Interviewer: We have a nanobody and its target, a DNA N-6-adenine-methyltransferase. How does the starting design sit?

Target: MDKLTASRISGGNSATGRRKSDFYPTPPEATIALLKYLRLLRCTRIWEPAAGEGDMAAAMRECGYTVYESDITTGTDFLKSNLAETGVKYDWIITNPPFSEAEAFIRRAWRIGKPFAFLLKAQFWNAGKRRQLFEDCTPTLILPLTWRPDFFFKERSEGEKGSPLMDVQWCVWYPKNLHRAGTMYWPLARPNGGK

Starting nanobody: EVQLQESGGGLVQAGGSLRLSCAASGRTSSIKAMGWFRQAPGKEREFVAEIRLKRDTTYYADSVKGRFTISRDNAKNTVYLQMNSLKPEDTAVYYCAAFTKGSIGYNYWGQGTQVTVSS

Predicted structure:
Amino acid sequence: MDKLTASRISGGNSATGRRKSDFYPTPPEATIALLKYLRLLRCTRIWEPAAGEGDMAAAMRECGYTVYESDITTGTDFLKSNLAETGVKYDWIITNPPFSEAEAFIRRAWRIGKPFAFLLKAQFWNAGKRRQLFEDCTPTLILPLTWRPDFFFKERSEGEKGSPLMDVQWCVWYPKNLHRAGTMYWPLARPNGGK
Amino acid sequence: EVQLQESGGGLVQAGGSLRLSCAASGRTSSIKAMGWFRQAPGKEREFVAEIRLKRDTTYYADSVKGRFTISRDNAKNTVYLQMNSLKPEDTAVYYCAAFTKGSIGYNYWGQGTQVTVSS
């Protein structure tokens, strides 16, 4: 088992094996950094459609937002559903999608037409197959994190330190607000100390 | 199916402490998170604290971090909110809430308990 596979396996959902390779619980600081940048209205209602154990949803609640959670493990497949069809009103889709499904999540959220932000690997766009995706679903913002979030934060003993295994970025889309200036790139600072 | 009963509210001087309790009954095995919300007069209800029951992971609104602690009784379906260093701004009706499996958010609510912090 290589080091990258071990990282995927140990990310919070290790009990069943197969889901582990695609899912990592999101450390709160990554979520806080996005929301500090976006400064969404306090009345904003957010759908987290790959909630897992709820770490990202809870971080968004800490920031003062109303958050609706769903996950394929609890019976809702984001690729085949839209909360609006159940009468739920929401404004944004924000999640850390399973790595193997990231393109499908982007295309689904684009078709839904709400603004959305996904946490992706920093090298996500560095593959030939991503060229067509970028043209079809052009992101408005690419917001690299200038630190490596600790994706093992739930696994560590108190006081233990480790080396994060992944570089990540937030990508943000406004599907109904086409812009002509292309994609803006702006690095995010690590939220510090006071949170 | 789930019923929530808050207790422990009251009047306290600024700088004091108070402990709220919330007992859950009914179909409690379906609960995946419990939390506290508060509503001051003339304001919208706001998030205070949450505990996710799988790992007892806790989360807090920025305004209460370091002063409030949410915890759970291992033997009972009861959550607590220990409120220290209370300020007049903490004056509100405090609601216990439960988030059950199959829901998209908090779907069961208590009746609320008044907390008043005098200066």
């Amino acid at each position: 088992m290589d080091k990258l596979t071990a990282s995927r396996i140990s990310g919070g959902n290790s009990a069943t094996g197969r889901r582990k390779s695609d899912f990592y619980p999101t450390p709160p600081e990554a979520t806080i950094a996005l929301l500090k940048y976006l400064r969404l209205l306090r009345c904003t209602r957010i759908w987290e459609p790959a909630a897992g154990e709820g770490d990202m949803a809870a971080a968004m609640r800490e920031c003062g937002y109303t958050v609706y959670e769903s996950d394929i493990t609890t019976g809702t497949d984001f690729l085949k559903s839209n909360l609006a069809e159940t009468g739920v009103k929401y404004d944004w889709i924000i999640t850390n999608p399973p790595f193997s499904e990231a393109e499908a999540f982007i295309r689904r959220a684009w078709r839904i037409g709400k603004p959305f932000a996904f946490l992706l690997k920093a090298q996500f766009w560095n593959a030939g197959k991503r060229r067509q995706l970028f043209e079809d679903c052009t992101p408005t913002l690419i917001l690299p994190l200038t630190w490596r979030p600790d994706f093992f934060f739930k696994e560590r003993s108190e006081g233990e330190k480790g080396s994060p295994l992944m570089d990540v970025q937030w990508c943000v889309w406004y599907p109904k607000n086409l812009h002509r200036a292309g994609t803006m790139y702006w690095p995010l600072a690590r939220p510090n100390g006071g949170k | 199916e789930v019923q929530l009963q808050e207790s422990g509210g009251g009047l306290v001087q600024a700088g004091g402490s108070l402990r709220l309790s919330c007992a859950a009954s009914g179909r409690t095995s379906s609960i995946k998170a419990m939390g506290w919300f508060r509503q001051a007069p003339g304001k919208e209800r706001e998030f205070v604290a949450e505990i996710r029951l799988k790992r007892d992971t806790t989360y807090y609104a920025d305004s209460v971090k370091g002063r409030f602690t949410i915890s759970r009784d291992n033997a009972k379906n009861t959550v607590y909110l220990q409120m220290n260093s209370l300020k007049p701004e903490d004056t509100a009706v405090y609601y216990c809430a439960a988030f059950t499996k199959g829901s998209i958010g908090y779907n069961y609510w208590g009746q609320g308990t008044q907390v008043t912090v005098s200066s």

Designer: Numbering each chain sequentially, CDR2 residues R52, K54 and R55 gather around target E53, in a loop. Nanobody F47, E50, Y59, Y60 and K65 meet the target helix bearing D55, A58, R61 and E62. In CDR3, F99 and I104 lie against the target strand containing Y68 and E69. These structures, like every gain or loss in binding here, are computed, and no measurement confirms them.

Interviewer: The first variant changes CDR2: E to D at position 50 and Y to I at 59. E50 forms a salt bridge with target R61, while Y59 hydrogen-bonds to target D55 and packs against A58 and E62. Does the target get a stronger partner?

Designer: No, a far weaker one is predicted, with no reliable placement. Aspartate has less reach and isoleucine lacks the ring and hydroxyl, so either could be responsible. The starting design remains the running best.

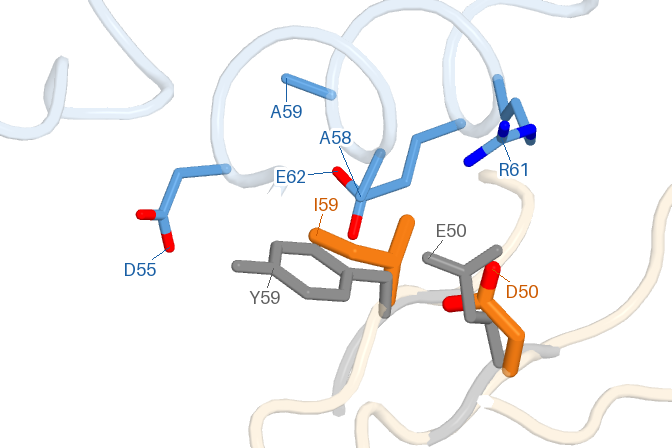
E50D and Y59I overlaid on the earlier pose near target D55, R61 and E62, with old side chains gray, new ones orange and target residues blue. The close-ups each come from a single predicted structure, whose polar contacts are dashed; the text counts only contacts that most of the models share.

Interviewer: Is the binder improved by Y to D at position 106, where the CDR3 tyrosine grazes target R61?

Designer: It appears not; predicted binding worsens. D106 finds no lasting contact, and the nanobody shifts, separating its Y59, Y60 and K65 from target E62. The ring may help seat the binder.

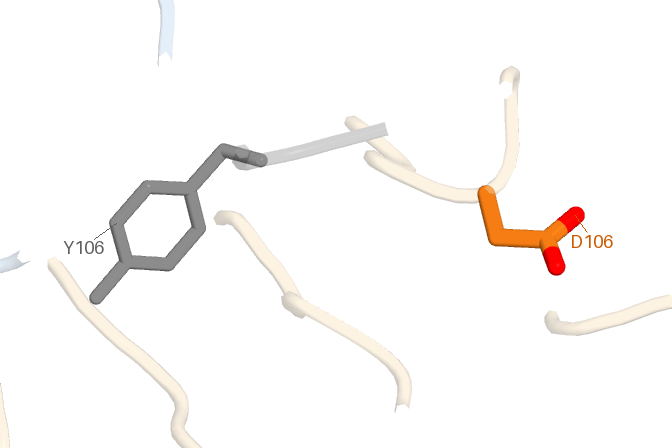
Y106D, with the old binder overlaid on the new pose.

Interviewer: I104 in CDR3 packs against target Y68 and V88 and pairs backbones with E69. Does I to L at position 104 weaken or strengthen the association?

Designer: It weakens it greatly in the prediction. The backbone hydrogen bond survives, but leucine trades Y68 and V88 for target L83. Shape seems crucial: isoleucine branches nearer the backbone, which may suit this strand pairing.

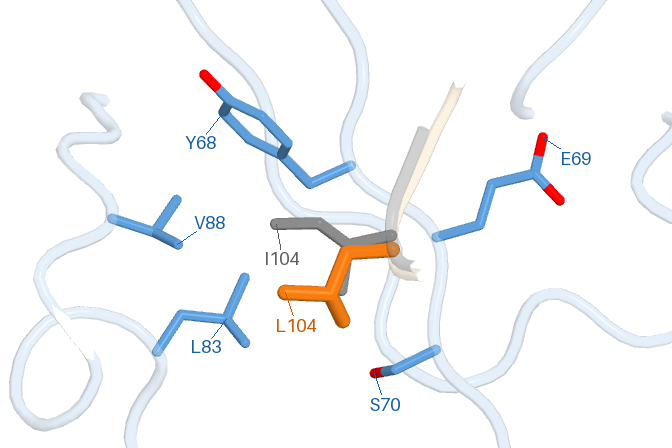
I104L near target Y68, E69, L83 and V88.

Interviewer: Next are Y to L at position 59, against the target helix, and F to R at 99, which packs on target E69. A stronger partner?

Designer: No, a much weaker one is expected, without a convincing pose. Leucine cannot hydrogen-bond to target D55, and arginine may fit poorly despite the nearby acid. Their effects can't be separated.

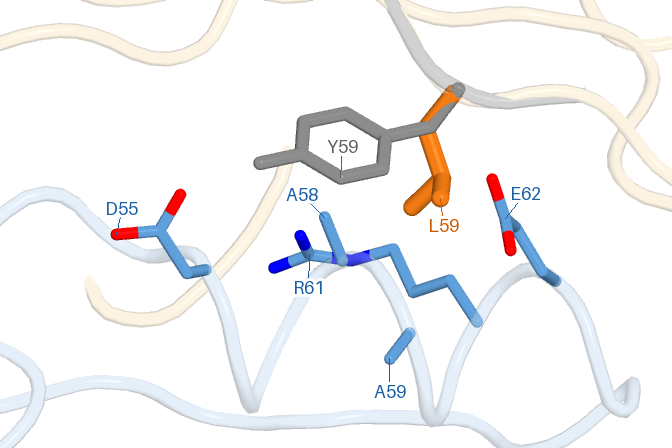
Y59L overlaid on the earlier pose near target D55, A58 and E62.

Interviewer: Do K to Q at position 54 and T to L at 57 improve CDR2? K54 forms a salt bridge with target E53, and T57 brushes target K154.

Designer: It appears not; modelled binding worsens. L57 packs against K154, but Q54 only skims E53. The added packing may not repay the lost charge pair.

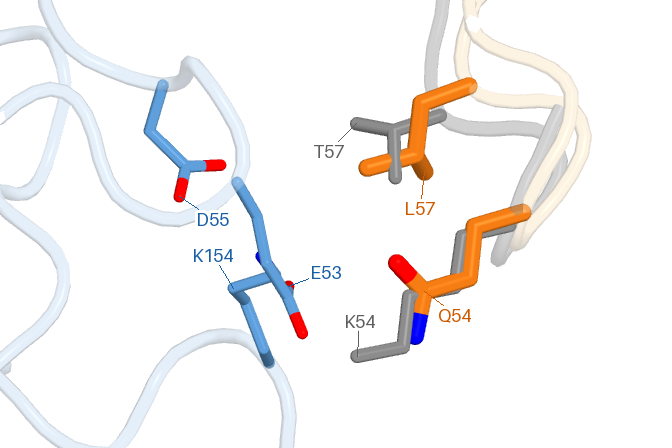
K54Q and T57L near target E53 and K154.

Interviewer: Take R to K at position 52 with R to F at 55. R52 hydrogen-bonds to the backbone of target E53 and forms a salt bridge with E69; R55 pairs with E53's charge. Weaker or stronger?

Designer: Far weaker by prediction, and the placement becomes uncertain. Lysine keeps the charge but lacks arginine's broad hydrogen-bonding head, while phenylalanine abandons a salt bridge. Either could matter.

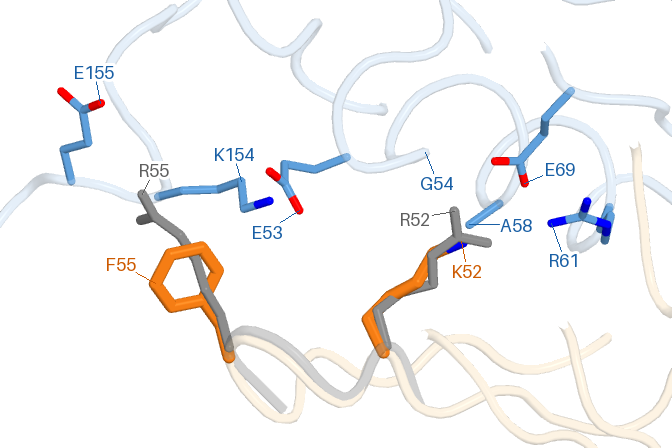
R52K and R55F near target E53, E69 and K154.

Interviewer: Now R to K at position 52 comes with Y to N at 59 and S to A at 103. R52 links target E53 and E69, Y59 meets the helix, and S103 in CDR3 grazes E69. Is this a stronger partner?

Designer: No, a far weaker one is computed, with no dependable pose. Altering two well-connected residues is the likelier cause, though alanine's part is unknown.

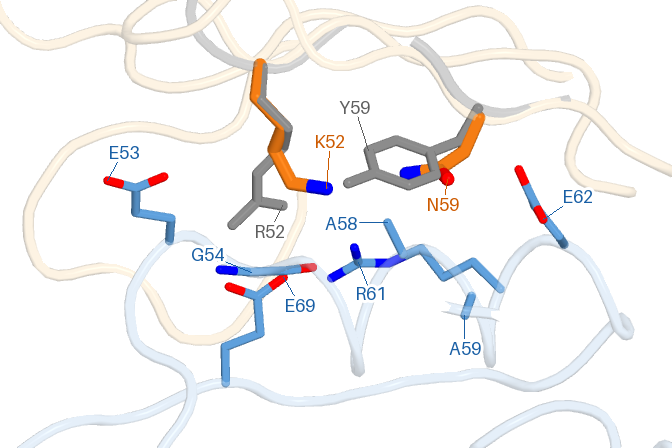
R52K and Y59N overlaid on the earlier pose near target E53, E62 and E69.

Interviewer: Is the binder improved by T to S at position 57, which lightly touches target K154?

Designer: It appears so: predicted binding improves, making this the running best. Serine keeps the hydroxyl and drops a methyl group, but still only brushes K154, so the contacts don't explain the gain.

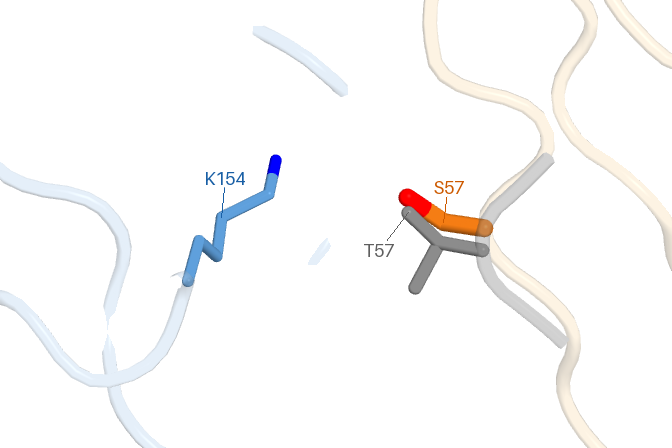
T57S near target K154.

Interviewer: Consider K to R at position 32, in CDR1, with Y to F at 106. The old residues graze target E69 and R61, respectively. Does the association weaken or strengthen?

Designer: It strengthens in the model, and both replacements join the running best. R32 forms a salt bridge with E69 and hydrogen-bonds to the backbone of target G52. F106 packs against R61, and nanobody E50 gains contact with target A58. Arginine's forked head plausibly serves two partners at once, but neither replacement can take sole credit.

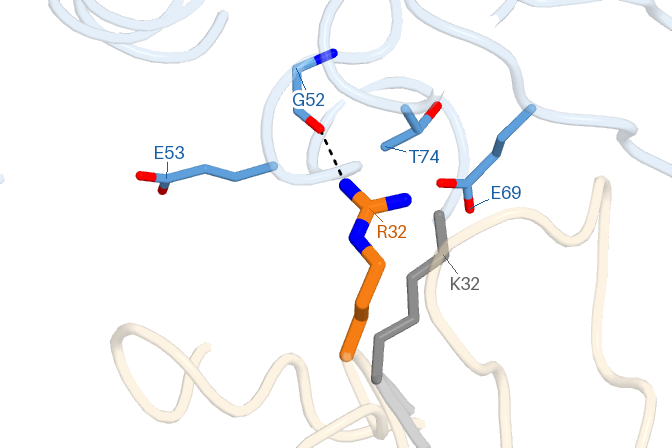
K32R near target G52, E53, E69 and T74.

Interviewer: What about E to Y at position 50 and Y to R at 59? E50 pairs with target R61, and Y59 with D55. Is the partner stronger?

Designer: No, it is predicted to be far weaker, with no trustworthy placement. A salt bridge is given up, and arginine may be a poor substitute for a flat ring against the helix.

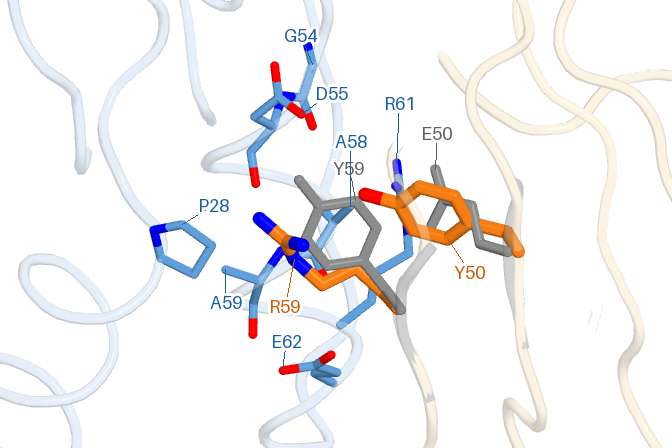
E50Y and Y59R overlaid on the earlier pose near target D55, R61 and E62.

Interviewer: Does N to D at position 107, a CDR3 residue with no stable target contact, improve the binder?

Designer: It appears not; predicted binding is about the same. D107 also stays clear, which may explain the tolerance. Nanobody S57 gains a hydrogen bond to target K154, but the running best stands.

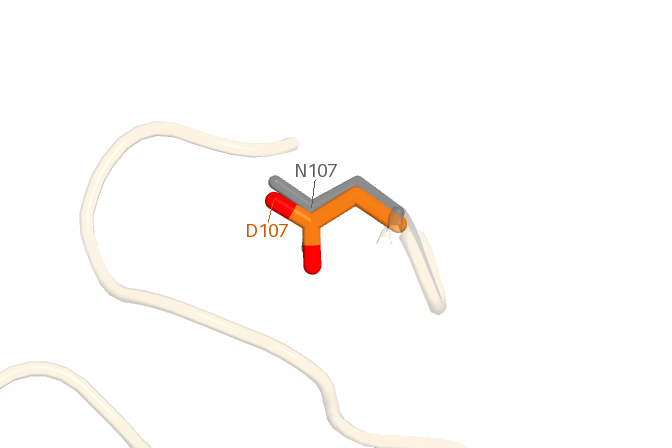
The N107D replacement in the nanobody.

Interviewer: Next come R to H at position 52, which links target E53 and E69, and G to N at 102, which brushes target T74 from CDR3. Weaker or stronger?

Designer: Weaker, the prediction says. The nanobody sits differently, with H52 skimming target L41 and C43, and N102 skimming target Y174 and N177. Histidine, shorter and mostly uncharged, probably can't replace arginine's links, though asparagine may contribute.

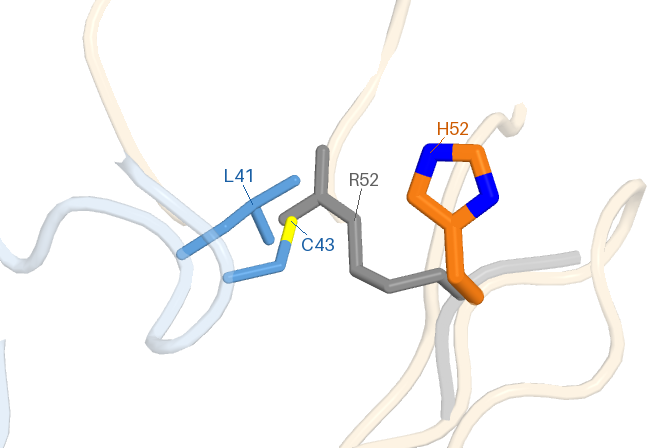
R52H near target L41 and C43, with the old binder overlaid on the new pose.

Interviewer: Does G to S at position 102 alone, beside target T74, give a stronger partner?

Designer: No, an equivalent one is expected, so the running best stays. Serine makes no lasting contact, suggesting that glycine's light touch contributes little.

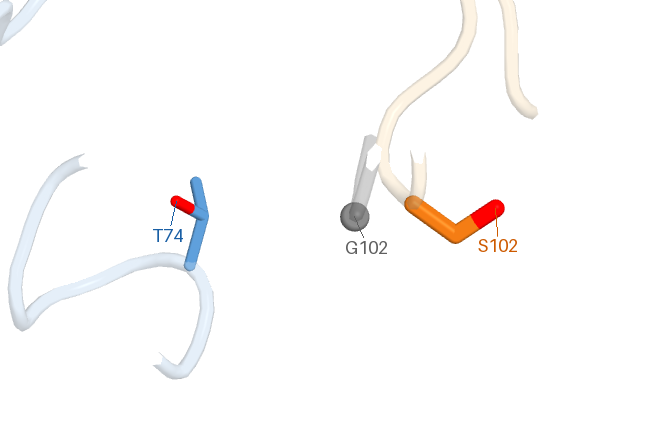
G102S near target T74.

Interviewer: Is the binder improved by R to E at position 55 with S to N at 103? R55 pairs with target E53 and packs against K154; S103 grazes target E69.

Designer: It appears not; predicted binding falls sharply. In a different pose, E55 has no stable partner and N103 brushes target L178. Repulsion from target E53 is a plausible cause.

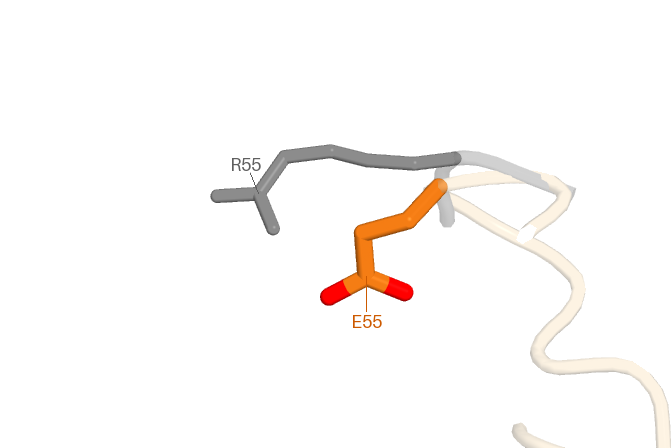
R55E, with the old binder overlaid on the new pose.

Interviewer: Take R back to K at position 32, R to Y at 52 and F to L at 106. Both arginines bind target E69, and F106 rests on target R61. Does that weaken or strengthen things?

Designer: It weakens modelled binding greatly, leaving no credible pose. Both arginine bridges to E69 are removed along with the ring, so blame can't be assigned to one.

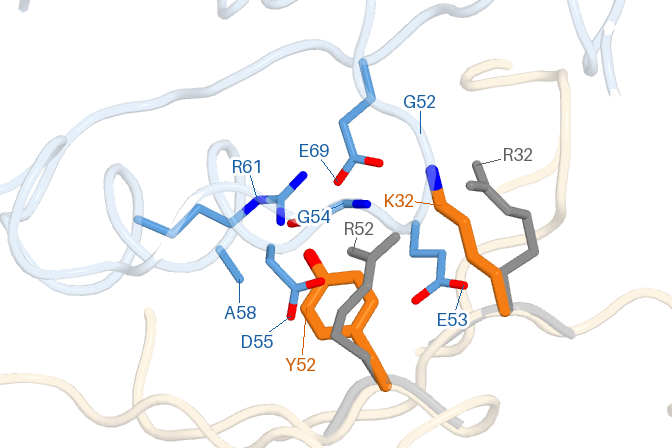
R32K and R52Y overlaid on the earlier pose near target G52, E53 and E69.

Interviewer: Now R to E at position 52, R to F at 55 and G to Y at 102. The arginines hold target E53, and G102 skims target T74. A stronger partner?

Designer: No, a far weaker one is predicted. The pose changes, and none of the new residues keeps a target contact. Stripping positive charge from this acidic patch probably contributes.

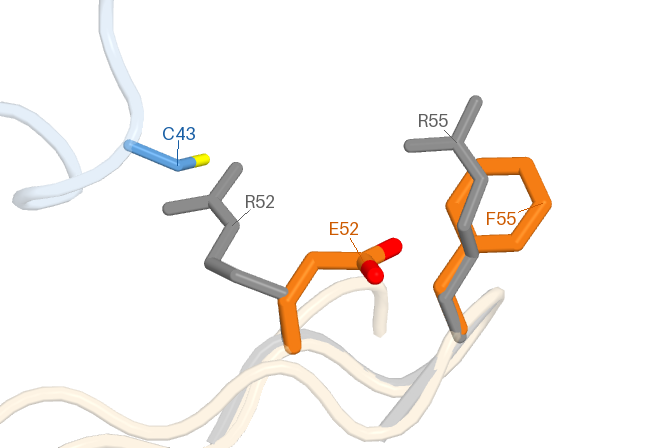
R52E and R55F near target C43, with the old binder overlaid on the new pose.

Interviewer: Is the binder improved by M to V at position 34, D to G at 56 and F to I at 99? M34 in CDR1 and D56 in CDR2 lack stable target contacts; F99 packs against target E69.

Designer: It appears so: computed binding improves, and all three enter the running best. I99 still packs on E69, V34 and G56 stay clear, and nanobody S57 gains a hydrogen bond to target K154. Removing an acid near an acidic surface, or freeing the loop, might help, but no replacement is isolated.

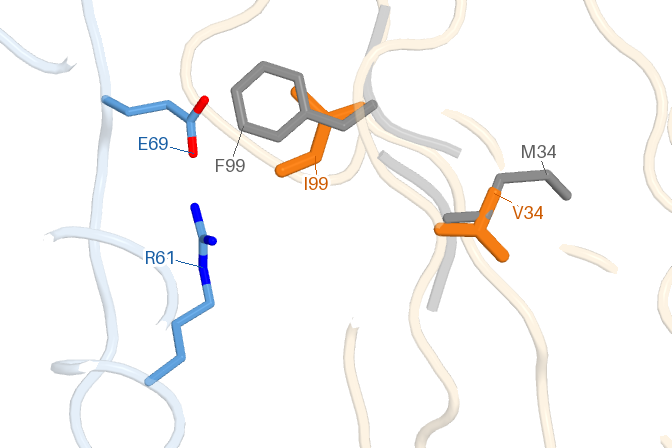
F99I and M34V near target R61 and E69.

Interviewer: Does I to N at position 99, against target E69, weaken or strengthen the association?

Designer: It weakens it greatly in the prediction. The nanobody adopts another pose, with N99 against target L41. Since phenylalanine and isoleucine both fit the original site, nonpolar bulk seems important here.

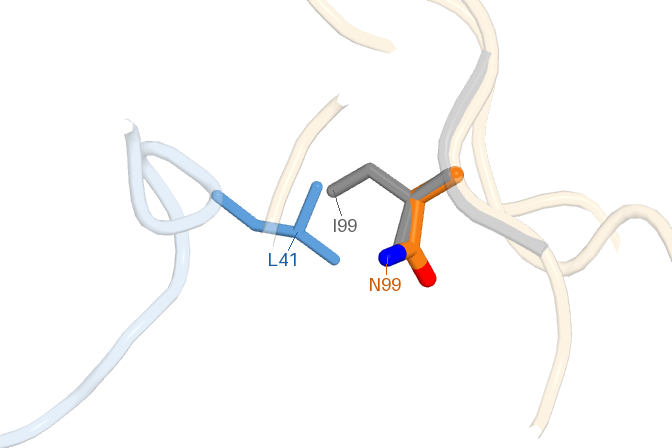
I99N near target L41, with the old binder overlaid on the new pose.

Interviewer: Which design is best overall?

Designer: The one carrying K32R, M34V, D56G, T57S, F99I and Y106F. It is predicted to bind far better than the start, with a confidently modelled interface.

Final nanobody: EVQLQESGGGLVQAGGSLRLSCAASGRTSSIRAVGWFRQAPGKEREFVAEIRLKRGSTYYADSVKGRFTISRDNAKNTVYLQMNSLKPEDTAVYYCAAITKGSIGFNYWGQGTQVTVSS

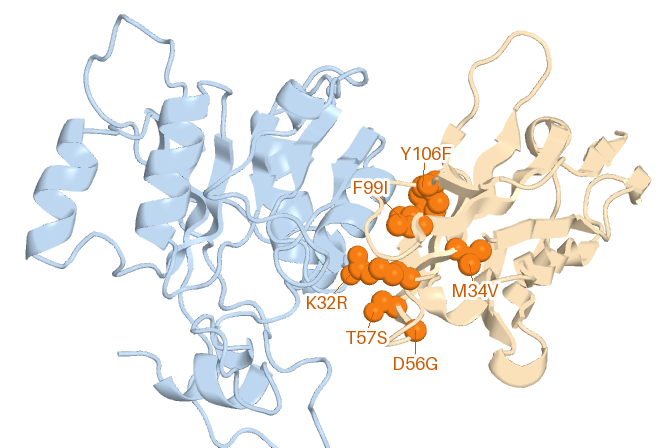
The whole final complex, with the target pale blue, the binder pale orange and side chains that differ from the start as orange spheres.

Interviewer: What does this target want from a binder?

Designer: The predictions favor positive charge facing target E53 and E69, supplied by nanobody R32, R52, K54 and R55, with the first two also hydrogen-bonding to the target's loop backbone. Against the helix, they favor E50 for target R61, Y59 for D55 and A58, and a ring at 106, supported by framework F47, Y60 and K65. Along the strand, they favor a nonpolar residue at 99 and isoleucine at 104. Serine suits 57, near target K154.

They argue against leucine at 104, asparagine at 99 and aspartate at 106, each unfavorable alone. Every variant replacing E50, R52, K54, R55 or Y59 also fares worse, although always with other replacements present. Serine at 102 and aspartate at 107 appear tolerated, with no predicted gain.